A binder for this site on the arsenate reductase-like protein of Spirochaeta thermophila has to cover aromatic and aliphatic side chains while accommodating the charged groups and exposed backbone among them, across a surface of both helix and loop.

Target sequence: MVCIWRCEVNIIVYGTRKCRNTQKAIRFFKERRIPVQFFDLTERPFSPGEARKIAQALGNDVIDTESRLYRERLAFMEVSLEELLLEHPGALRTPVVREGTRITAGYVPEVWSSWFS

Starting nanobody sequence: QVQLVESGGGLVQAGGSLRLSCAASGRTFDLDLMGWFRQAPGKEREFVAAISLRDGTTYYADSVKGRFTISRDNAKNTVYLQMNSLKPEDTAVYYCAAAEGISVGALRESAMDYWGQGTQVTVSS

Predicted structure:
Amino acid sequence: MVCIWRCEVNIIVYGTRKCRNTQKAIRFFKERRIPVQFFDLTERPFSPGEARKIAQALGNDVIDTESRLYRERLAFMEVSLEELLLEHPGALRTPVVREGTRITAGYVPEVWSSWFS
Amino acid sequence: QVQLVESGGGLVQAGGSLRLSCAASGRTFDLDLMGWFRQAPGKEREFVAAISLRDGTTYYADSVKGRFTISRDNAKNTVYLQMNSLKPEDTAVYYCAAAEGISVGALRESAMDYWGQGTQVTVSS
């Protein structure tokens, strides 16, 4: 079968280089020869559009409630989930992994495997 | 549809200890967070400690860290607050509280869905 338009899978991994689970996610896709784009949250914040889509897809599941930033600060603040995504990425369950409209938080290789079956 | 009942309050000397219990009944399956607030005379109700029913993560107000320990017994839908090294400023009515989610701001008073009637703790000098 010959694909005459773009058929490539576009995986975006949002996280940080120091996050172990982010590293494992990038390796997961590379070992399976699936193209992956790494988005380093320490270098560039989410756009408002990205933050909105992630918040809509994941809700509170994107929050790392065990993180120090959440436990000591965000658990007591009156801010939106979108604001948390835009301004407080240290409290996110990284990696956030996106393929089109499908979005996950954390290291969930079983889910990613199902995307390519 | 969720009822919270506190017990274990009382009078204790400064430096002493008390253990508070909060039993939850009703539709407890949906609860994600349980914890304690307190209100001293003439003051607003303030957060003390909480525990996630999902993963056991604990949270403490700065004023009680190292002295109070929150824990749970999943089999009894009960949360405990072990209060050690008590001070007169710990004197308050202690309220059990619970929530059906863990969001941004989850430890604010306004985020709690259910409240107990409170139990008095008095610490004498």

Residues are numbered sequentially along each chain, not by an antibody convention. All structures and changes in binding are computational predictions, and none has been checked by experiment. Every swap is in the nanobody, and each mutant is built on and compared with the best design so far.

With p.Tyr59Phe in CDR2 and p.Ala106Ser in CDR3, predicted binding is reduced. Phe59 still rests against target Tyr70 and Arg71 but lacks the hydroxyl that bonded to the backbone of target Thr65. Ser106 keeps its backbone hydrogen bond to target Ala75, and binder Asp55 gains a bond to Thr65. The missing hydroxyl may matter, but the swaps are not tested separately.

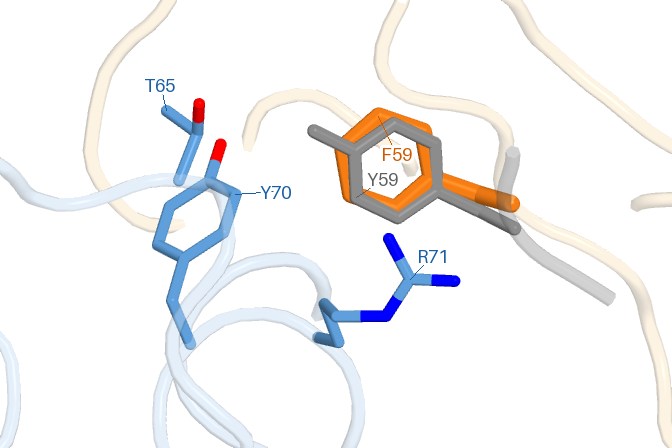
The p.Tyr59Phe swap beside target Thr65, Tyr70 and Arg71, with the old side chain gray, the new one orange and target residues blue. Dashes in these pictures mark polar contacts in a single prediction; the text follows the consensus of the predictions, so the two can differ.

Combining p.Asp55Ser with p.Leu107Lys greatly reduces predicted binding, and no reliable pose emerges. Serine removes a negative charge near target Glu66, while lysine adds a positive one where CDR3 Leu107 lay against target Ala75 and Phe76. Charge on that nonpolar patch is a plausible cost.

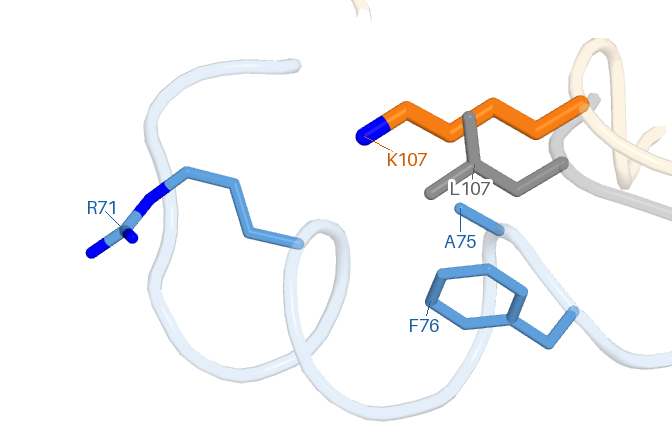
The p.Leu107Lys swap near target Arg71, Ala75 and Phe76.

For p.Ser103Glu with p.Gly105Ser, predicted binding is sharply reduced and the complex is uncertain. Both original CDR3 residues hydrogen-bond through their backbones, Ser103 to target Tyr70 and Gly105 to the main chain of target Leu74 and Met77. Such a close approach may leave little room for larger residues.

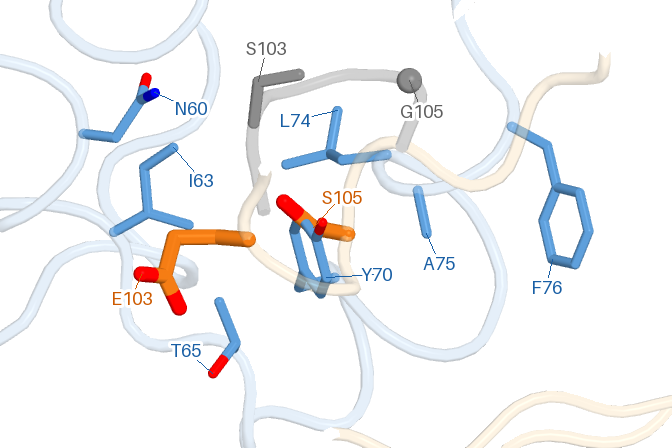
The p.Ser103Glu and p.Gly105Ser swaps, overlaid on the earlier pose, near target Asn60, Tyr70 and Leu74.

The mutant carrying p.Thr58Phe and p.Gly105Ala also has strongly reduced predicted binding, with no dependable placement. CDR2 Thr58 had a backbone bond to target Arg71. Either the added ring there or the methyl group at position 105 could disturb the fit.

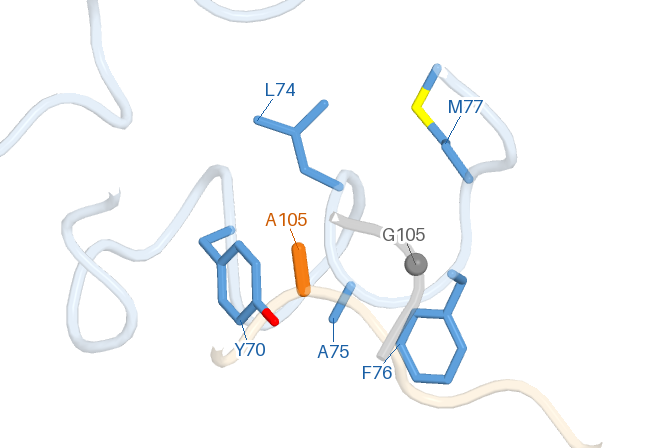
The p.Gly105Ala swap, overlaid on the earlier pose, near target Leu74, Ala75 and Met77.

Predicted binding is greatly reduced by p.Ala106Pro with p.Leu107Phe, and the pose is unresolved. Both original residues form backbone bonds with target Ala75. Proline has no amide hydrogen to donate and restricts the loop, which may explain the loss, although the bulkier Phe107 could contribute.

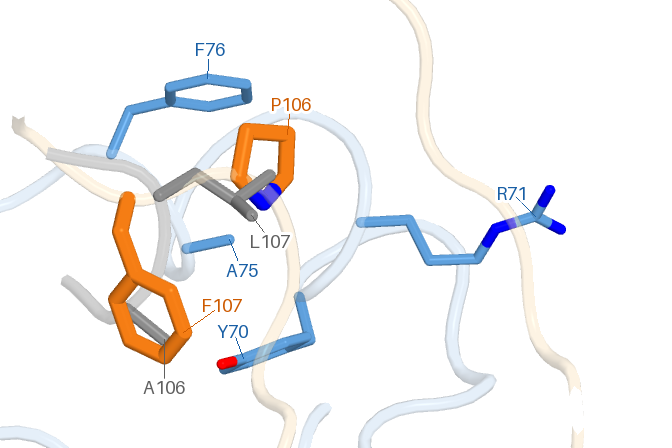
The p.Ala106Pro and p.Leu107Phe swaps, overlaid on the earlier pose, near target Ala75 and Phe76.

With p.Tyr59Trp and p.Leu107Met, predicted binding is improved. Trp59 retains contact with target Tyr70 and Arg71, extends to Ala75 and Phe76, and hydrogen-bonds to the backbone of Arg71 in place of Thr65. Met107 preserves leucine's contacts. Binder Asp55 now touches target Glu66, while binder Thr57 loses that contact and Thr58 loses its bond to Arg71. The indole's wider coverage is a likely benefit, though neither swap is isolated. Both are carried forward.

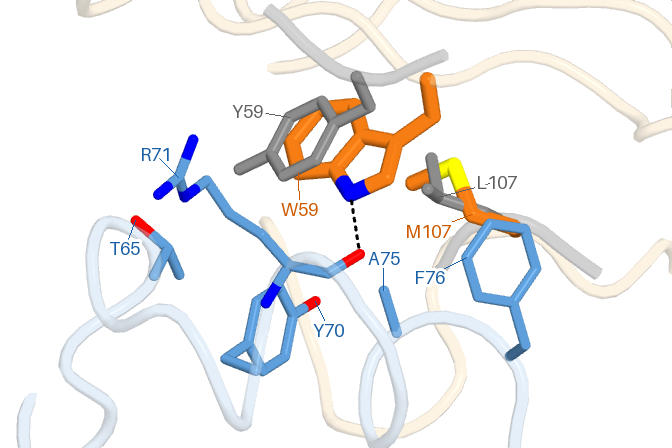
The p.Tyr59Trp and p.Leu107Met swaps among target Tyr70, Arg71, Ala75 and Phe76.

Pairing p.Asp55Gly with p.Gly105Gln reduces predicted binding. The nanobody shifts, and Gln105 bonds to the backbone of target Met77 and Val79, replacing glycine's main-chain pairing. CDR2, including Gly55, finds new bonds to target Asp61 and Gln56. However, Trp59 loses its bond to target Arg71, and framework Phe47 leaves target Phe76. The new polar contacts apparently do not repay these losses.

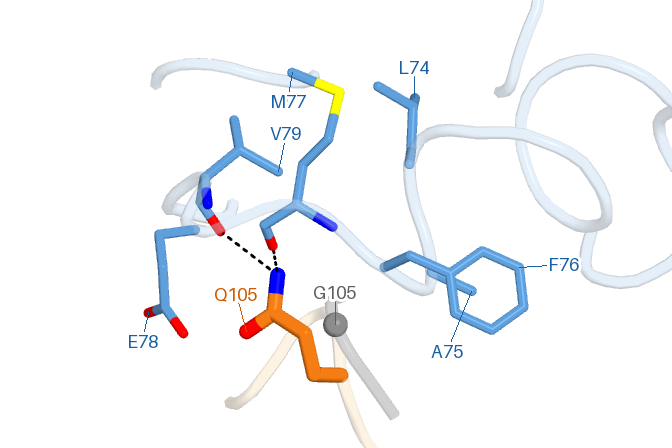
The p.Gly105Gln swap near target Leu74, Met77 and Val79.

On its own, p.Ser103Leu leaves predicted binding much reduced, without a credible pose. Serine's bond to target Tyr70 uses backbone atoms that leucine also has, so the cause is probably added bulk or an altered loop shape.

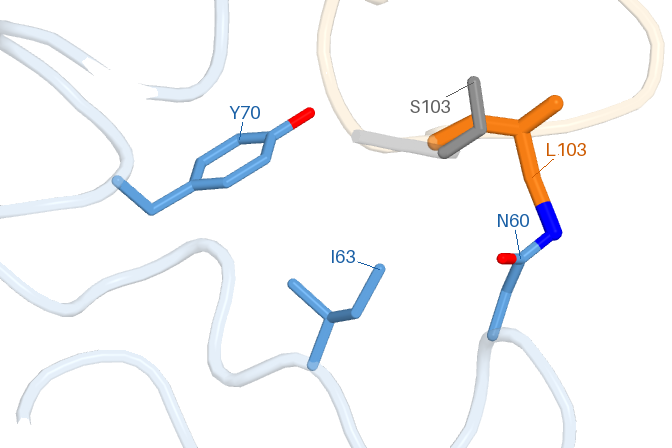
The p.Ser103Leu swap near target Asn60, Ile63 and Tyr70.

The single swap p.Val104Thr improves predicted binding. In CDR3, valine touched target Val79, Leu81 and Leu84. Threonine, similar in shape, keeps only the Val79 contact but adds a hydrogen bond to that residue's backbone. This bond appears to outweigh the lost packing, including that of binder Arg108 against target Glu78. Thr104 joins the best design so far.

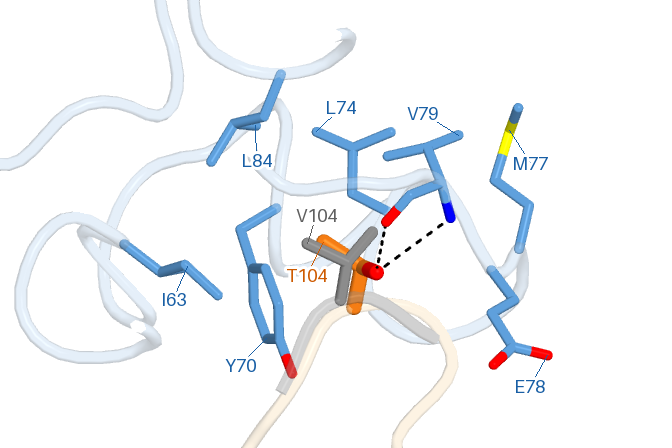
The p.Val104Thr swap near target Leu74, Val79 and Leu84.

When p.Arg54Val accompanies p.Ala106Pro, predicted binding is severely reduced and no trustworthy complex forms. CDR2 Arg54 had no persistent target contact, whereas Ala106 bonded to target Ala75. Suspicion again falls on proline, though it is never tested alone.

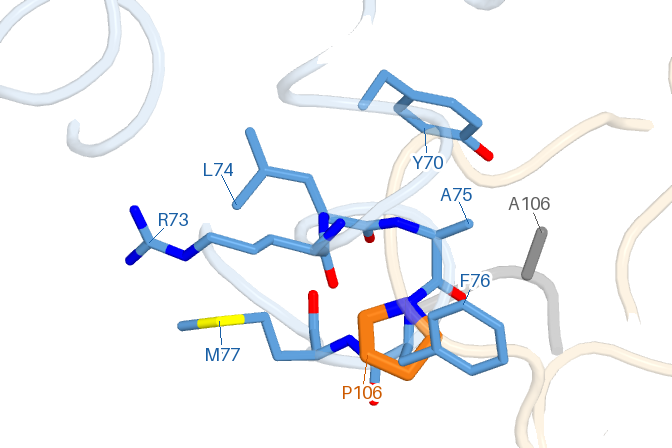
The p.Ala106Pro swap, overlaid on the earlier pose, near target Leu74, Ala75 and Phe76.

After p.Asp32Lys in CDR1, predicted binding is essentially unchanged. Neither side chain makes lasting contact with the target, which probably explains why the charge reversal matters little. Binder Arg54 now lies near the similarly charged target Arg93. The swap is not kept.

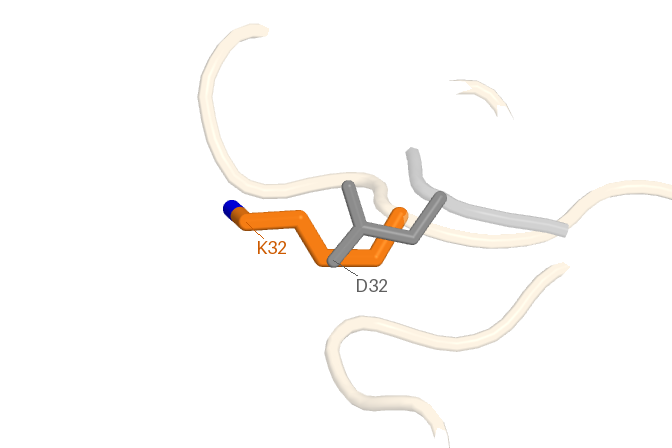
The p.Asp32Lys swap, with no target residue close enough to be drawn.

Together, p.Ser52Ile and p.Asp55Glu in CDR2 give improved predicted binding. Ile52 packs against target Thr65, where serine had no stable contact, and the longer Glu55 hydrogen-bonds to the same threonine. Position 55 still sits against the like charge of target Glu66, and binder Thr57 loses contact with target Arg71. Closer engagement of Thr65 plausibly explains the gain, which belongs to the pair. Both swaps are retained.

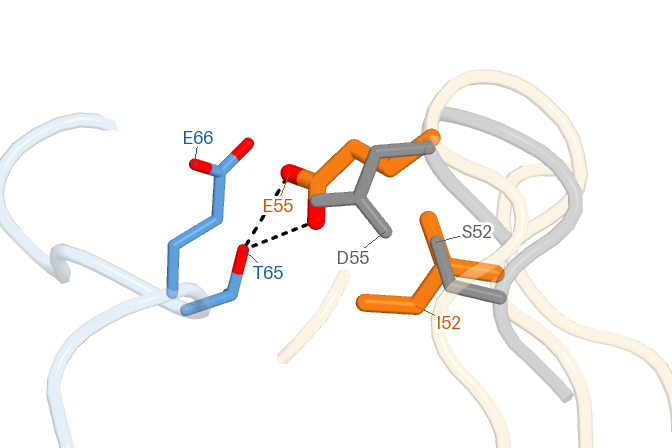
The p.Ser52Ile and p.Asp55Glu swaps beside target Thr65 and Glu66.

Introducing p.Thr104Tyr and p.Arg108Tyr strongly reduces predicted binding and leaves the pose in doubt. Thr104 had bonded to the backbone of target Val79, and CDR3 Arg108 lay against target Phe76. Tyrosine's hydroxyl is probably too far out to replace threonine's, but either ring could be responsible.

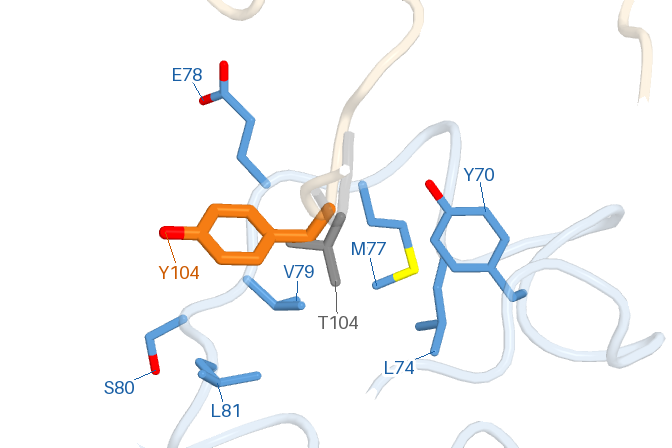
The p.Thr104Tyr swap near target Leu74, Val79 and Leu81.

For p.Glu55Tyr with p.Ser103Tyr, predicted binding is greatly reduced. Tyr55 loses the bond to target Thr65 and only grazes that residue and Glu66. Tyr103 keeps the backbone bond to target Tyr70 and reaches Asn60, while binder Thr57 gains a bond to Glu66. A large residue can therefore be modelled at position 103, and the contacts do not fully explain the size of the loss.

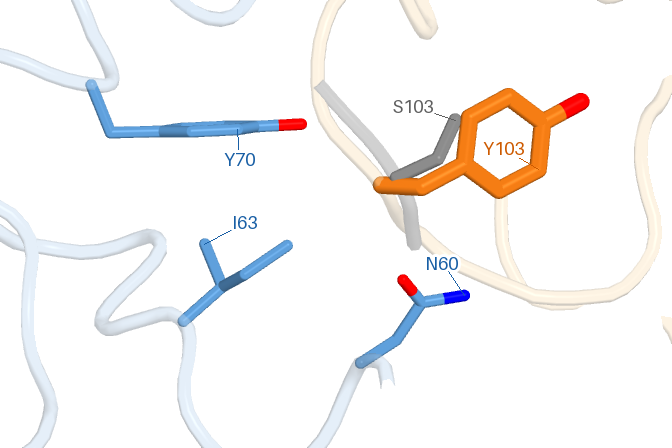
The p.Ser103Tyr swap near target Asn60, Ile63 and Tyr70.

With p.Gly105Asp alone, predicted binding is sharply reduced and no convincing pose remains. Glycine paired with the backbone of target Leu74 and Met77. Every mutant that replaces it fares worse, whether the new residue is nonpolar, polar or charged, suggesting that this position needs glycine's small size or flexibility.

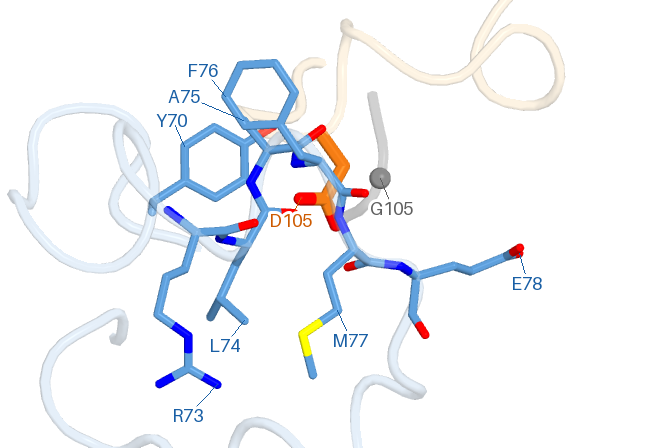
The p.Gly105Asp swap, overlaid on the earlier pose, near target Leu74, Met77 and Glu78.

The best design overall carries p.Ser52Ile, p.Asp55Glu, p.Tyr59Trp, p.Val104Thr and p.Leu107Met. Its predicted binding is greatly improved over the start, and its interface is modelled with confidence.

Final sequence: QVQLVESGGGLVQAGGSLRLSCAASGRTFDLDLMGWFRQAPGKEREFVAAIILREGTTWYADSVKGRFTISRDNAKNTVYLQMNSLKPEDTAVYYCAAAEGISTGAMRESAMDYWGQGTQVTVSS

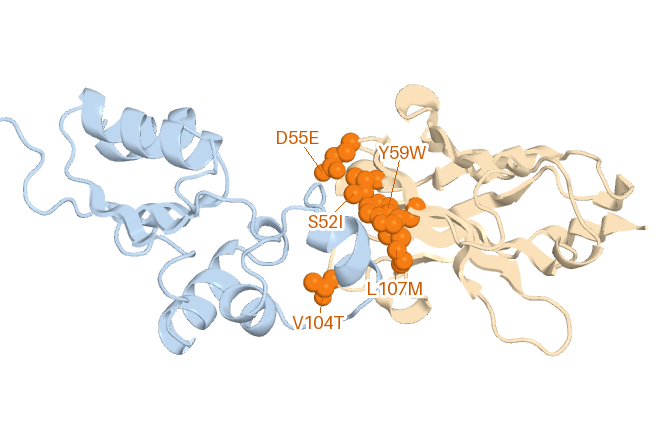
The final complex, with the target pale blue, the nanobody pale orange and side chains that differ from the start as orange spheres.

The predictions favor a binder whose CDR3 pairs closely with the target backbone: Gly105 with target Leu74 and Met77, and Ala106 and Met107 with target Ala75. They also favor a small serine at position 103 beside target Tyr70, and a compact hydrogen-bonding threonine at 104 for the Val79 backbone. Around this core, binder Trp59 spans target Tyr70, Arg71, Ala75 and Phe76, while binder Phe47, Met107 and Arg108 add packing against Phe76. Target Thr65 is best served by nonpolar Ile52 and Ile102 together with hydrogen-bonding Glu55. The clearest changes to avoid are replacing Gly105 and enlarging Ser103. Proline at 106, lysine or phenylalanine at 107, and tyrosine at 55, 104 or 108 also look unfavorable, though that evidence comes only from paired swaps.